The target was a carrier domain-containing protein from Pseudonocardiaceae, possibly one domain of a larger chain. The site was a helical face with hydrophobic and charged side chains, together with its neighbouring loops.

Target sequence: MAAPTRDEVFAVLKEQVLAVAPDLDPVAVVPGASMAELGVDSLDRVDVVVAAVEALGVDAPLHGLGRAANLGELTELLRAGVAP

Starting antibody Fv: VH: DVQLQESGPSLVKPSQTLSLTCSVTGDTRLVFLLSWIRKFPGNRLEYMGYVNYEDETKYNPSLKSRISITRDTSKNQYYLDLNSVTTEDTATYYCANGTLEYWGQGTLVTVSA VL: DIVLTQSPATLSVTPGNSVSLSCRASQSVGTKLHWYQQKSHESPRLLIKAASTLQSGIPSRFSGSGSGTDFTLSINSVETEDFGMYFCQQRGGFPLTFGGGTKLEIK

Backbone model:
Amino acid sequence: MAAPTRDEVFAVLKEQVLAVAPDLDPVAVVPGASMAELGVDSLDRVDVVVAAVEALGVDAPLHGLGRAANLGELTELLRAGVAP
Amino acid sequence: DVQLQESGPSLVKPSQTLSLTCSVTGDTRLVFLLSWIRKFPGNRLEYMGYVNYEDETKYNPSLKSRISITRDTSKNQYYLDLNSVTTEDTATYYCANGTLEYWGQGTLVTVSA
Amino acid sequence: DIVLTQSPATLSVTPGNSVSLSCRASQSVGTKLHWYQQKSHESPRLLIKAASTLQSGIPSRFSGSGSGTDFTLSINSVETEDFGMYFCQQRGGFPLTFGGGTKLEIK
């Protein structure tokens, strides 16, 4: 059983962000950015987190994931949920 | 698993404020934001709006600033206030989580003189 | 607002037969279209997320397809517990909107 790397998890997360906000410049989607700063509204942020959780097979509670300060923190929270 | 339960009056007079509470139990971490939805007679559903864990709100423009959604995190409770109601506000009111996967049982509110 | 038009309004079926329910959006919602079942005196139950993703605990006889503006919910070999209302719901734009529903009833 291979645990995903940080880069693999971030790539999944970035794909989901661009899926809900296809007009975003992919270069702007970096670990230091937050979905709020990128203009992703609260409902779309829920969709991103849920889709990432499903794609990665994460068991972590969705509530805790929504409090990450930026995509990098969210990546680490998601990664921790995959690697029990 | 999370459980949501609406509570409040079943009868409200026109021009009054309709006030409802959504109580959340179980895994409250599954509620990233809380939505209110209503179902009119005749099976039409209307999304009313939400409040999230940072107290940001967004409301359906159809409610013309009559709506306020708030929360009390110490009680795991969320509140809907709808001002200046008319008989057209008669509906079954639901609360639901942000993905609309978990819904309360709904509460019928009748607006009648 | 994005309008979702469901057809037919009522669908009568003999258990064991298969049916398809249509949902059409007034503008593209991509795949951000969900399907709900609601039985009498119950709250809505999510069946299909994002046009085609079957939710945990939902029987495999349910499936969804479509993107953009045209979406279909299919039920293979309808069972008696499937009778009730079916709603589509979009998250492609705010406010979130629902279709008018299709009533599935016994023939």

Nothing here was measured at the bench; every structure and every effect on binding is a prediction. Numbering runs sequentially along each chain, and residues not marked heavy or light belong to the target.

At the start, heavy F32, L33 and Y50 and light F94 and L96 gathered around the target's L43 and V46. Salt bridges reached D41, D44, R45, D47 and E54, while heavy R29 lay against P61.

The first round tried light L96→N in CDR-L3. Think of it as a predicted downgrade to binding. The leucine had packed against L43, whereas the polar asparagine only grazed it, probably leaving that hydrophobic side chain less well covered.

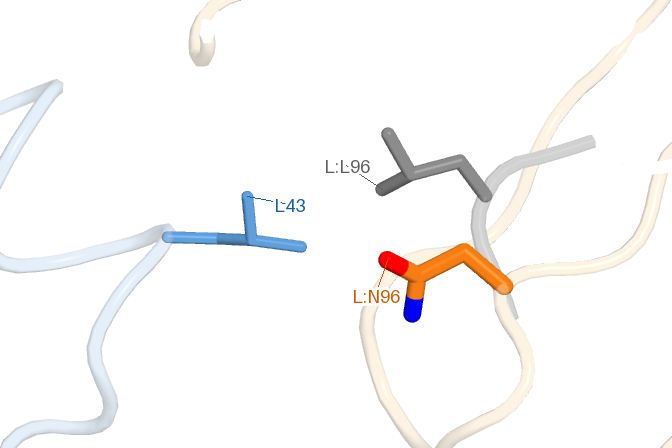
Light L96→N beside target L43, with the old side chain gray, the new one orange and the target's residues blue. The close-ups each come from a single predicted structure, whose polar contacts are dashed; the text counts only contacts that most of the models share.

Round two combined heavy R29→S, L30→S and L33→Y in CDR-H1, and the variant was predicted to bind far less strongly than the parent sequence. Heavy R29 had touched P61 and heavy L33 had covered L43 and V46, but the variant could not be placed reliably, so no single replacement could be blamed.

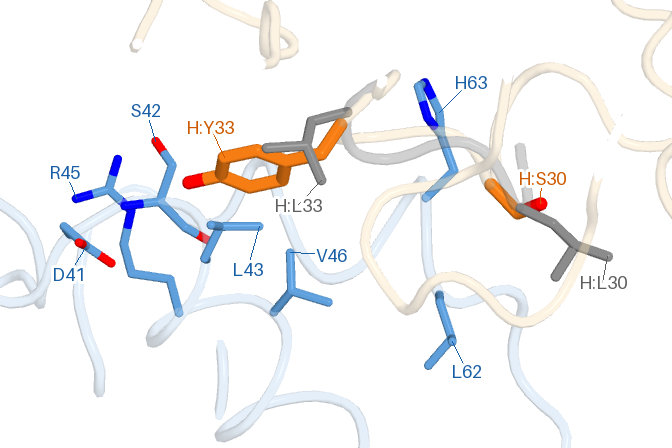
Heavy L33→Y and L30→S near target L43, V46 and L62, with the variant laid onto the earlier pose.

Round three paired heavy L30→R with heavy T99→P. The variant was by far the better predicted binder and became the parent sequence. Where the leucine had made no lasting contact, the arginine hydrogen-bonded to the backbone of V58; the proline, in CDR-H3, gave up the threonine's contact with V50. The antibody shifted, with heavy Y50 now hydrogen-bonding to S42 and the L43 backbone, and heavy N52 to the S42 backbone.

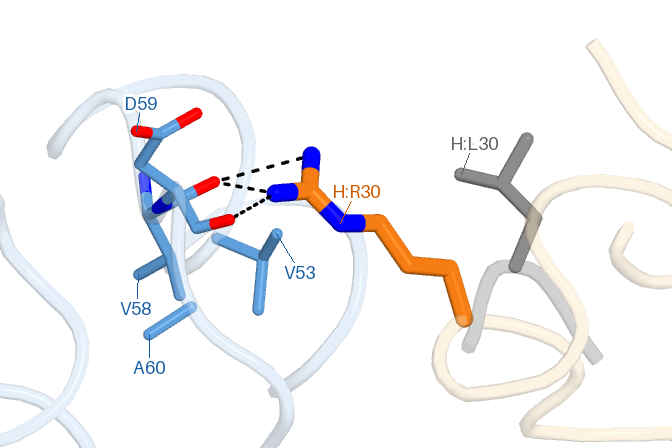
Heavy L30→R beside target V58, D59 and A60, with the old binder laid onto the new pose.

Round four made heavy L33→W, which was expected to bind much less tightly than the parent sequence. Tryptophan still covered L43 and V46, but heavy N52 lost its backbone hydrogen bond, and heavy E54 and light R91 lost packing. The bulky ring probably pushed its neighbours off the helix.

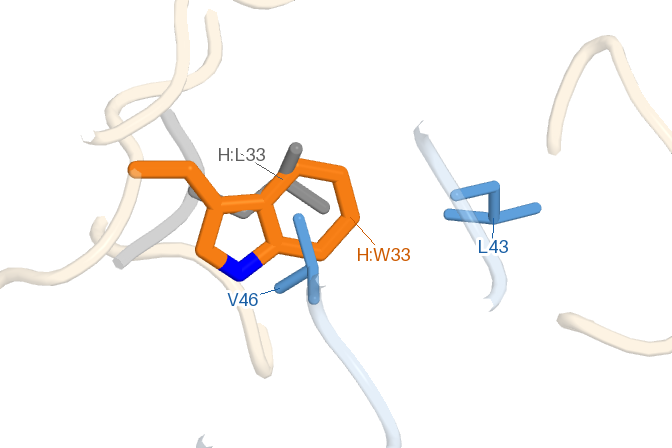
Heavy L33→W against target L43 and V46.

Round five tested heavy R30→L, and relative to the parent sequence predicted binding was far worse. Leucine could not donate the hydrogen bond to V58 and merely brushed P61. The pose moved again, undoing the new bonds from heavy Y50 and N52. Since heavy P99 was still present, this pointed to the arginine as essential to the earlier gain.

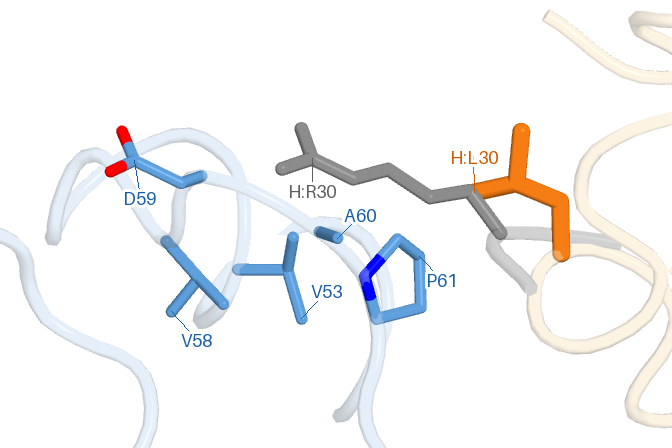
Heavy R30→L near target V58, A60 and P61.

In round six, with heavy Y50→V in CDR-H2, affinity was estimated to be far below that of the parent sequence. The tyrosine had both packed against and hydrogen-bonded to S42 and L43. Valine has neither the reach nor the hydroxyl, which may be why no dependable pose emerged.

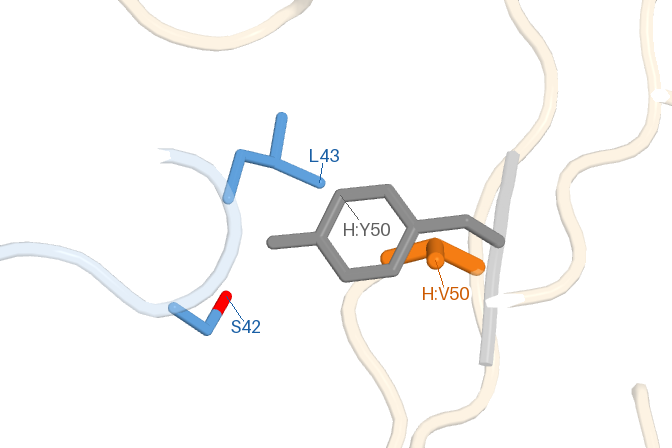
Heavy Y50→V beside target S42 and L43.

Round seven brought heavy F32→Y, a predicted downgrade to binding. Phenylalanine had lain among V49, V50, V53, L62 and L65; tyrosine lost V53 and L62, and the salt bridge from light K32 to D44 also went. A hydroxyl was presumably unwelcome in so hydrophobic a patch.

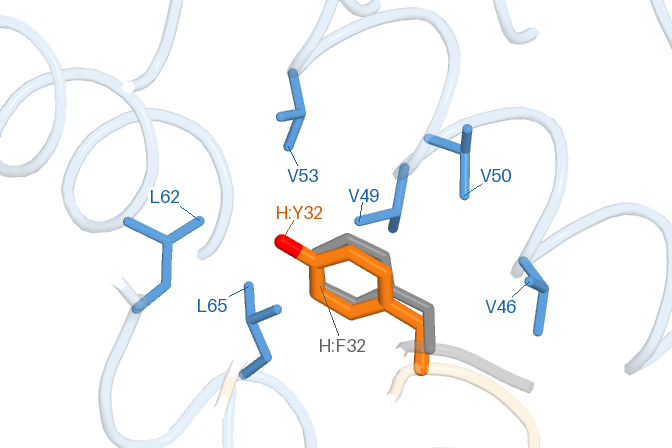
Heavy F32→Y among target V49, V50, V53, L62 and L65.

Round eight joined heavy L33→Y to heavy E54→W, and in the model the variant seemed to bind far less strongly than the parent sequence. It had no trustworthy pose. Crowding over L43 and V46 was a plausible cause, but so was removing the salt bridge between heavy E54 and R45.

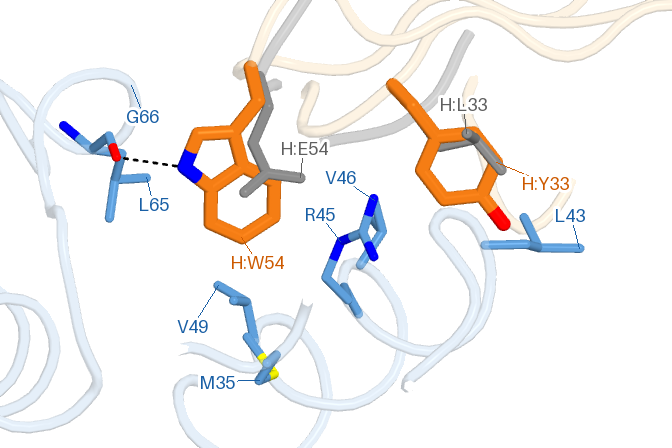
Heavy E54→W and L33→Y near target L43, R45, V46 and G66.

Round nine tried heavy R29→T. Of the two, the variant was the better predicted binder, and it was carried forward. Arginine had touched P61 and hydrogen-bonded to H63, whereas threonine packed along P61, L62 and H63 and bonded to the L62 backbone. Heavy R30 also reached L62 and the A60 backbone, suggesting that the short polar side chain let the loops sit closer together.

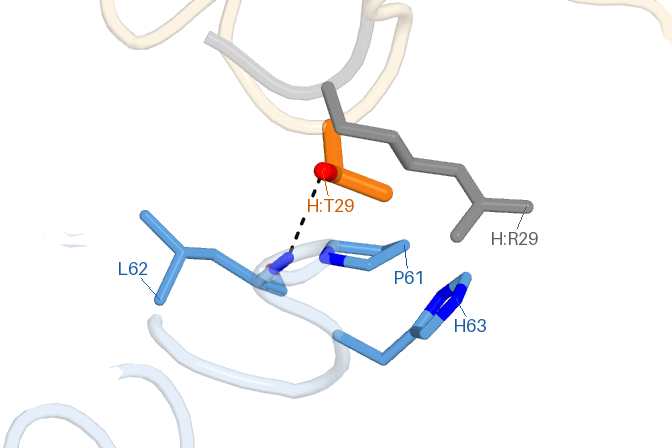
Heavy R29→T against target P61, L62 and H63.

Round ten combined heavy F32→W, L33→F and Y53→A, which together were expected to bind much less tightly than the parent sequence. The original side chains had covered the hydrophobic face, heavy Y53 lying across V46, V49, L65 and G66. With two enlarged and one truncated, the modelled placement became uncertain, and their effects could not be separated.

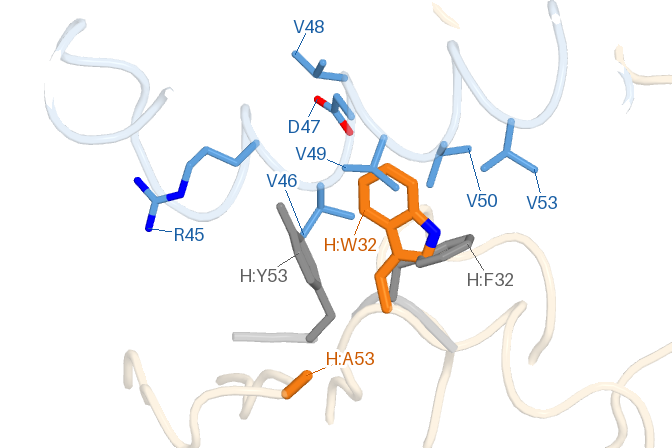
Heavy F32→W and Y53→A near target V46, V49 and V50, with the variant laid onto the earlier pose.

Round eleven paired heavy T29→I with light L96→F, and predicted binding was worse than for the parent sequence. Phenylalanine restored packing on L43, which light L96 by then hardly reached. Isoleucine touched A60 and P61 but lacked the threonine's hydrogen bond to L62, and heavy R30 lost its bonds to the D59 and A60 backbone. The weakened loop contacts looked the likelier cause, though neither replacement was tested alone.

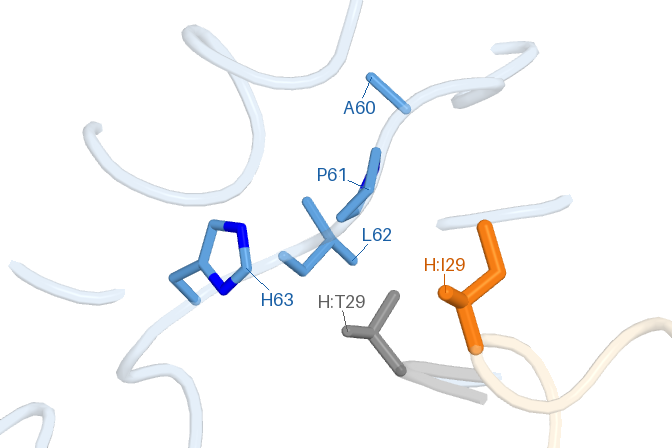
Heavy T29→I beside target A60, P61, L62 and H63.

With heavy R30→S and F32→Y in round twelve, estimated affinity fell far below that of the parent sequence. Arginine had bonded along the backbone from V58 to A60, while serine only skimmed H63. In a shifted pose, the ring at heavy 32 left its hydrophobic patch for V46 and G66, and heavy T29 let go of P61 and L62.

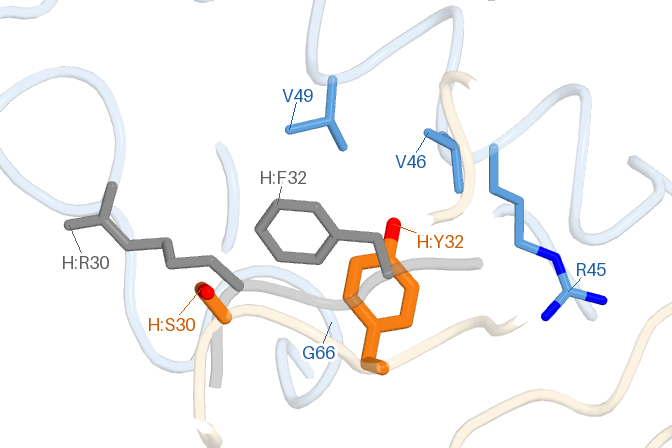
Heavy F32→Y and R30→S with target V46, V49 and G66, the old binder laid onto the new pose.

Round thirteen made heavy R30→S, L33→I and N52→R, a large predicted downgrade. These changed the residues holding the V58–A60 backbone, the L43 and V46 side chains and the S42 backbone, respectively. No convincing pose remained to show which mattered most.

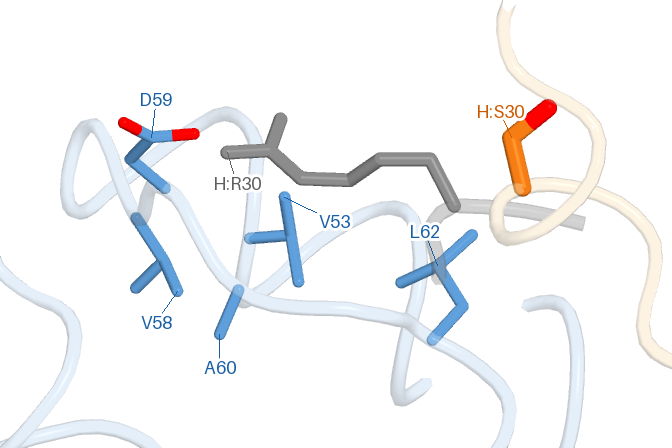
Heavy R30→S near target V58, D59, A60 and L62.

Round fourteen returned to heavy F32→Y alone, now alongside heavy T29, and the variant was predicted to bind far less strongly than the parent sequence. The ring traded L62 for V46, heavy T29 lost L62, and heavy R30 lost its bond to V58. New hydrogen bonds to S42 apparently did not compensate, so the hydroxyl seemed to unsettle the neighbouring loop contacts too.

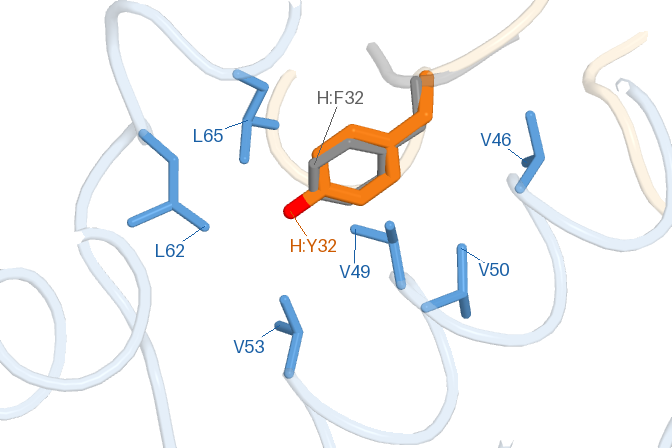
Heavy F32→Y among target V46, V49, V50, L62 and L65.

Round fifteen combined heavy T28→V, K58→R and L100→S. The better predicted binder was the variant, which became the parent sequence. Heavy R58 formed a salt bridge with D41 that the lysine had no longer been holding, although heavy E56 lost its bridge to R45. Heavy 28 and 100 made no persistent target contact before or after. The new bridge was the visible gain, but could not be credited on its own.

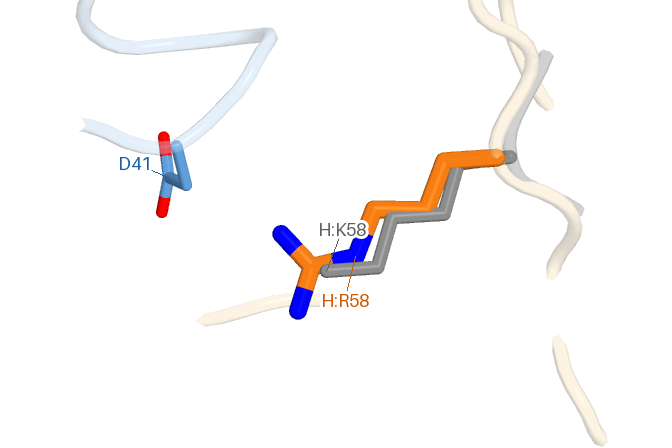
Heavy K58→R beside target D41.

Round sixteen tried heavy R30→I with Y50→Q, and the variant was expected to bind much less tightly than the parent sequence. Isoleucine lost the bond to V58, and glutamine scarcely reached S42 and L43, where tyrosine had packed and hydrogen-bonded. Heavy T29 and L33 also lost contacts, consistent with loosening on both sides of the site.

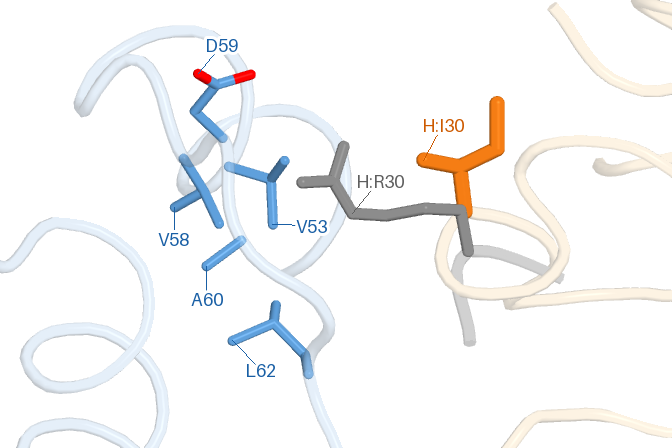
Heavy R30→I near target V58, D59, A60 and L62.

Round seventeen made heavy N52→D, and relative to the parent sequence predicted binding was worse. Aspartate kept V46 and still bonded to S42, but no longer to its backbone, and heavy L33 slipped off L43. Unlike an amide, a carboxylate cannot donate to a backbone carbonyl, which may explain the change.

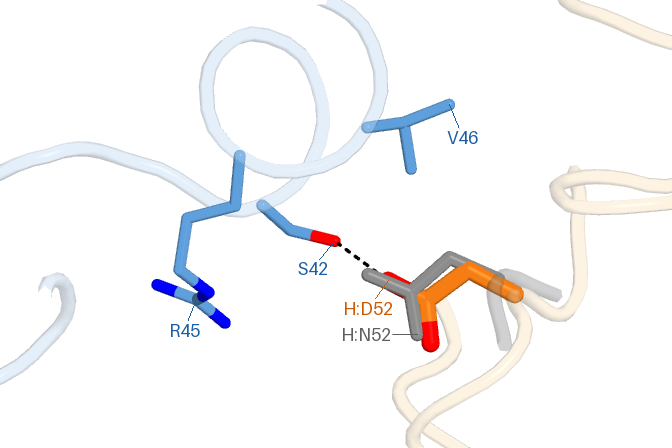
Heavy N52→D beside target S42, R45 and V46.

In round eighteen, heavy F32→W, R58→K and S100→G gave an estimated affinity far lower than that of the parent sequence. Tryptophan spread onto V46 and L62 but left V53, lysine dropped the bridge to D41, and heavy 100 stayed out of contact. Heavy T29 lost P61, and heavy Y50 and N52 lost their existing bonds to S42. The larger ring may have displaced them, though the replacements were not separated.

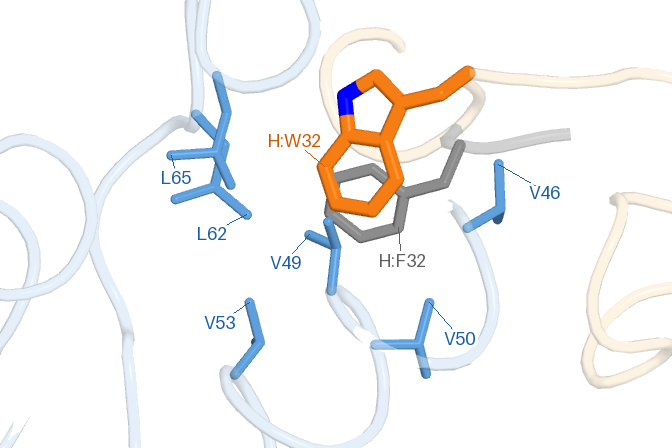
Heavy F32→W among target V46, V49, V50, V53 and L62.

The best design was therefore that of round fifteen, carrying heavy T28→V, R29→T, L30→R, K58→R, T99→P and L100→S with an unchanged light chain. Its interface was modelled confidently, and it was predicted to bind far better than the start.

Final sequence: VH: DVQLQESGPSLVKPSQTLSLTCSVTGDVTRVFLLSWIRKFPGNRLEYMGYVNYEDETRYNPSLKSRISITRDTSKNQYYLDLNSVTTEDTATYYCANGPSEYWGQGTLVTVSA VL: DIVLTQSPATLSVTPGNSVSLSCRASQSVGTKLHWYQQKSHESPRLLIKAASTLQSGIPSRFSGSGSGTDFTLSINSVETEDFGMYFCQQRGGFPLTFGGGTKLEIK

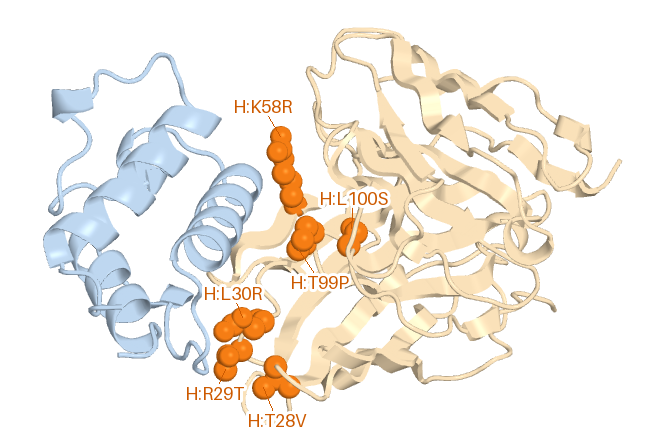
The final complex, with the target pale blue, the binder pale orange and side chains differing from the start as orange spheres.

The predictions favored a binder that held the target's loop backbone and helical face together. At the loop, they favored a long hydrogen-bond donor, arginine, at heavy 30 for V58, and a small polar threonine at heavy 29 for P61 to H63. On the face, they favored phenylalanine at heavy 32 against V49, V50, V53 and L65, leucine at heavy 33 over L43 and V46, and tyrosine at heavy 50 with asparagine at heavy 52 around S42. Heavy Y53 and complementary charges completed the interface: heavy R58 with D41, heavy E54 with R45, light K32 with D44 and light R91 with D47, though none of these was tested alone. The changes to avoid were a hydroxyl or extra bulk at heavy 32, aromatics at heavy 33, shorter side chains at heavy 30 or 50, an acid at heavy 52 and a polar asparagine at light 96.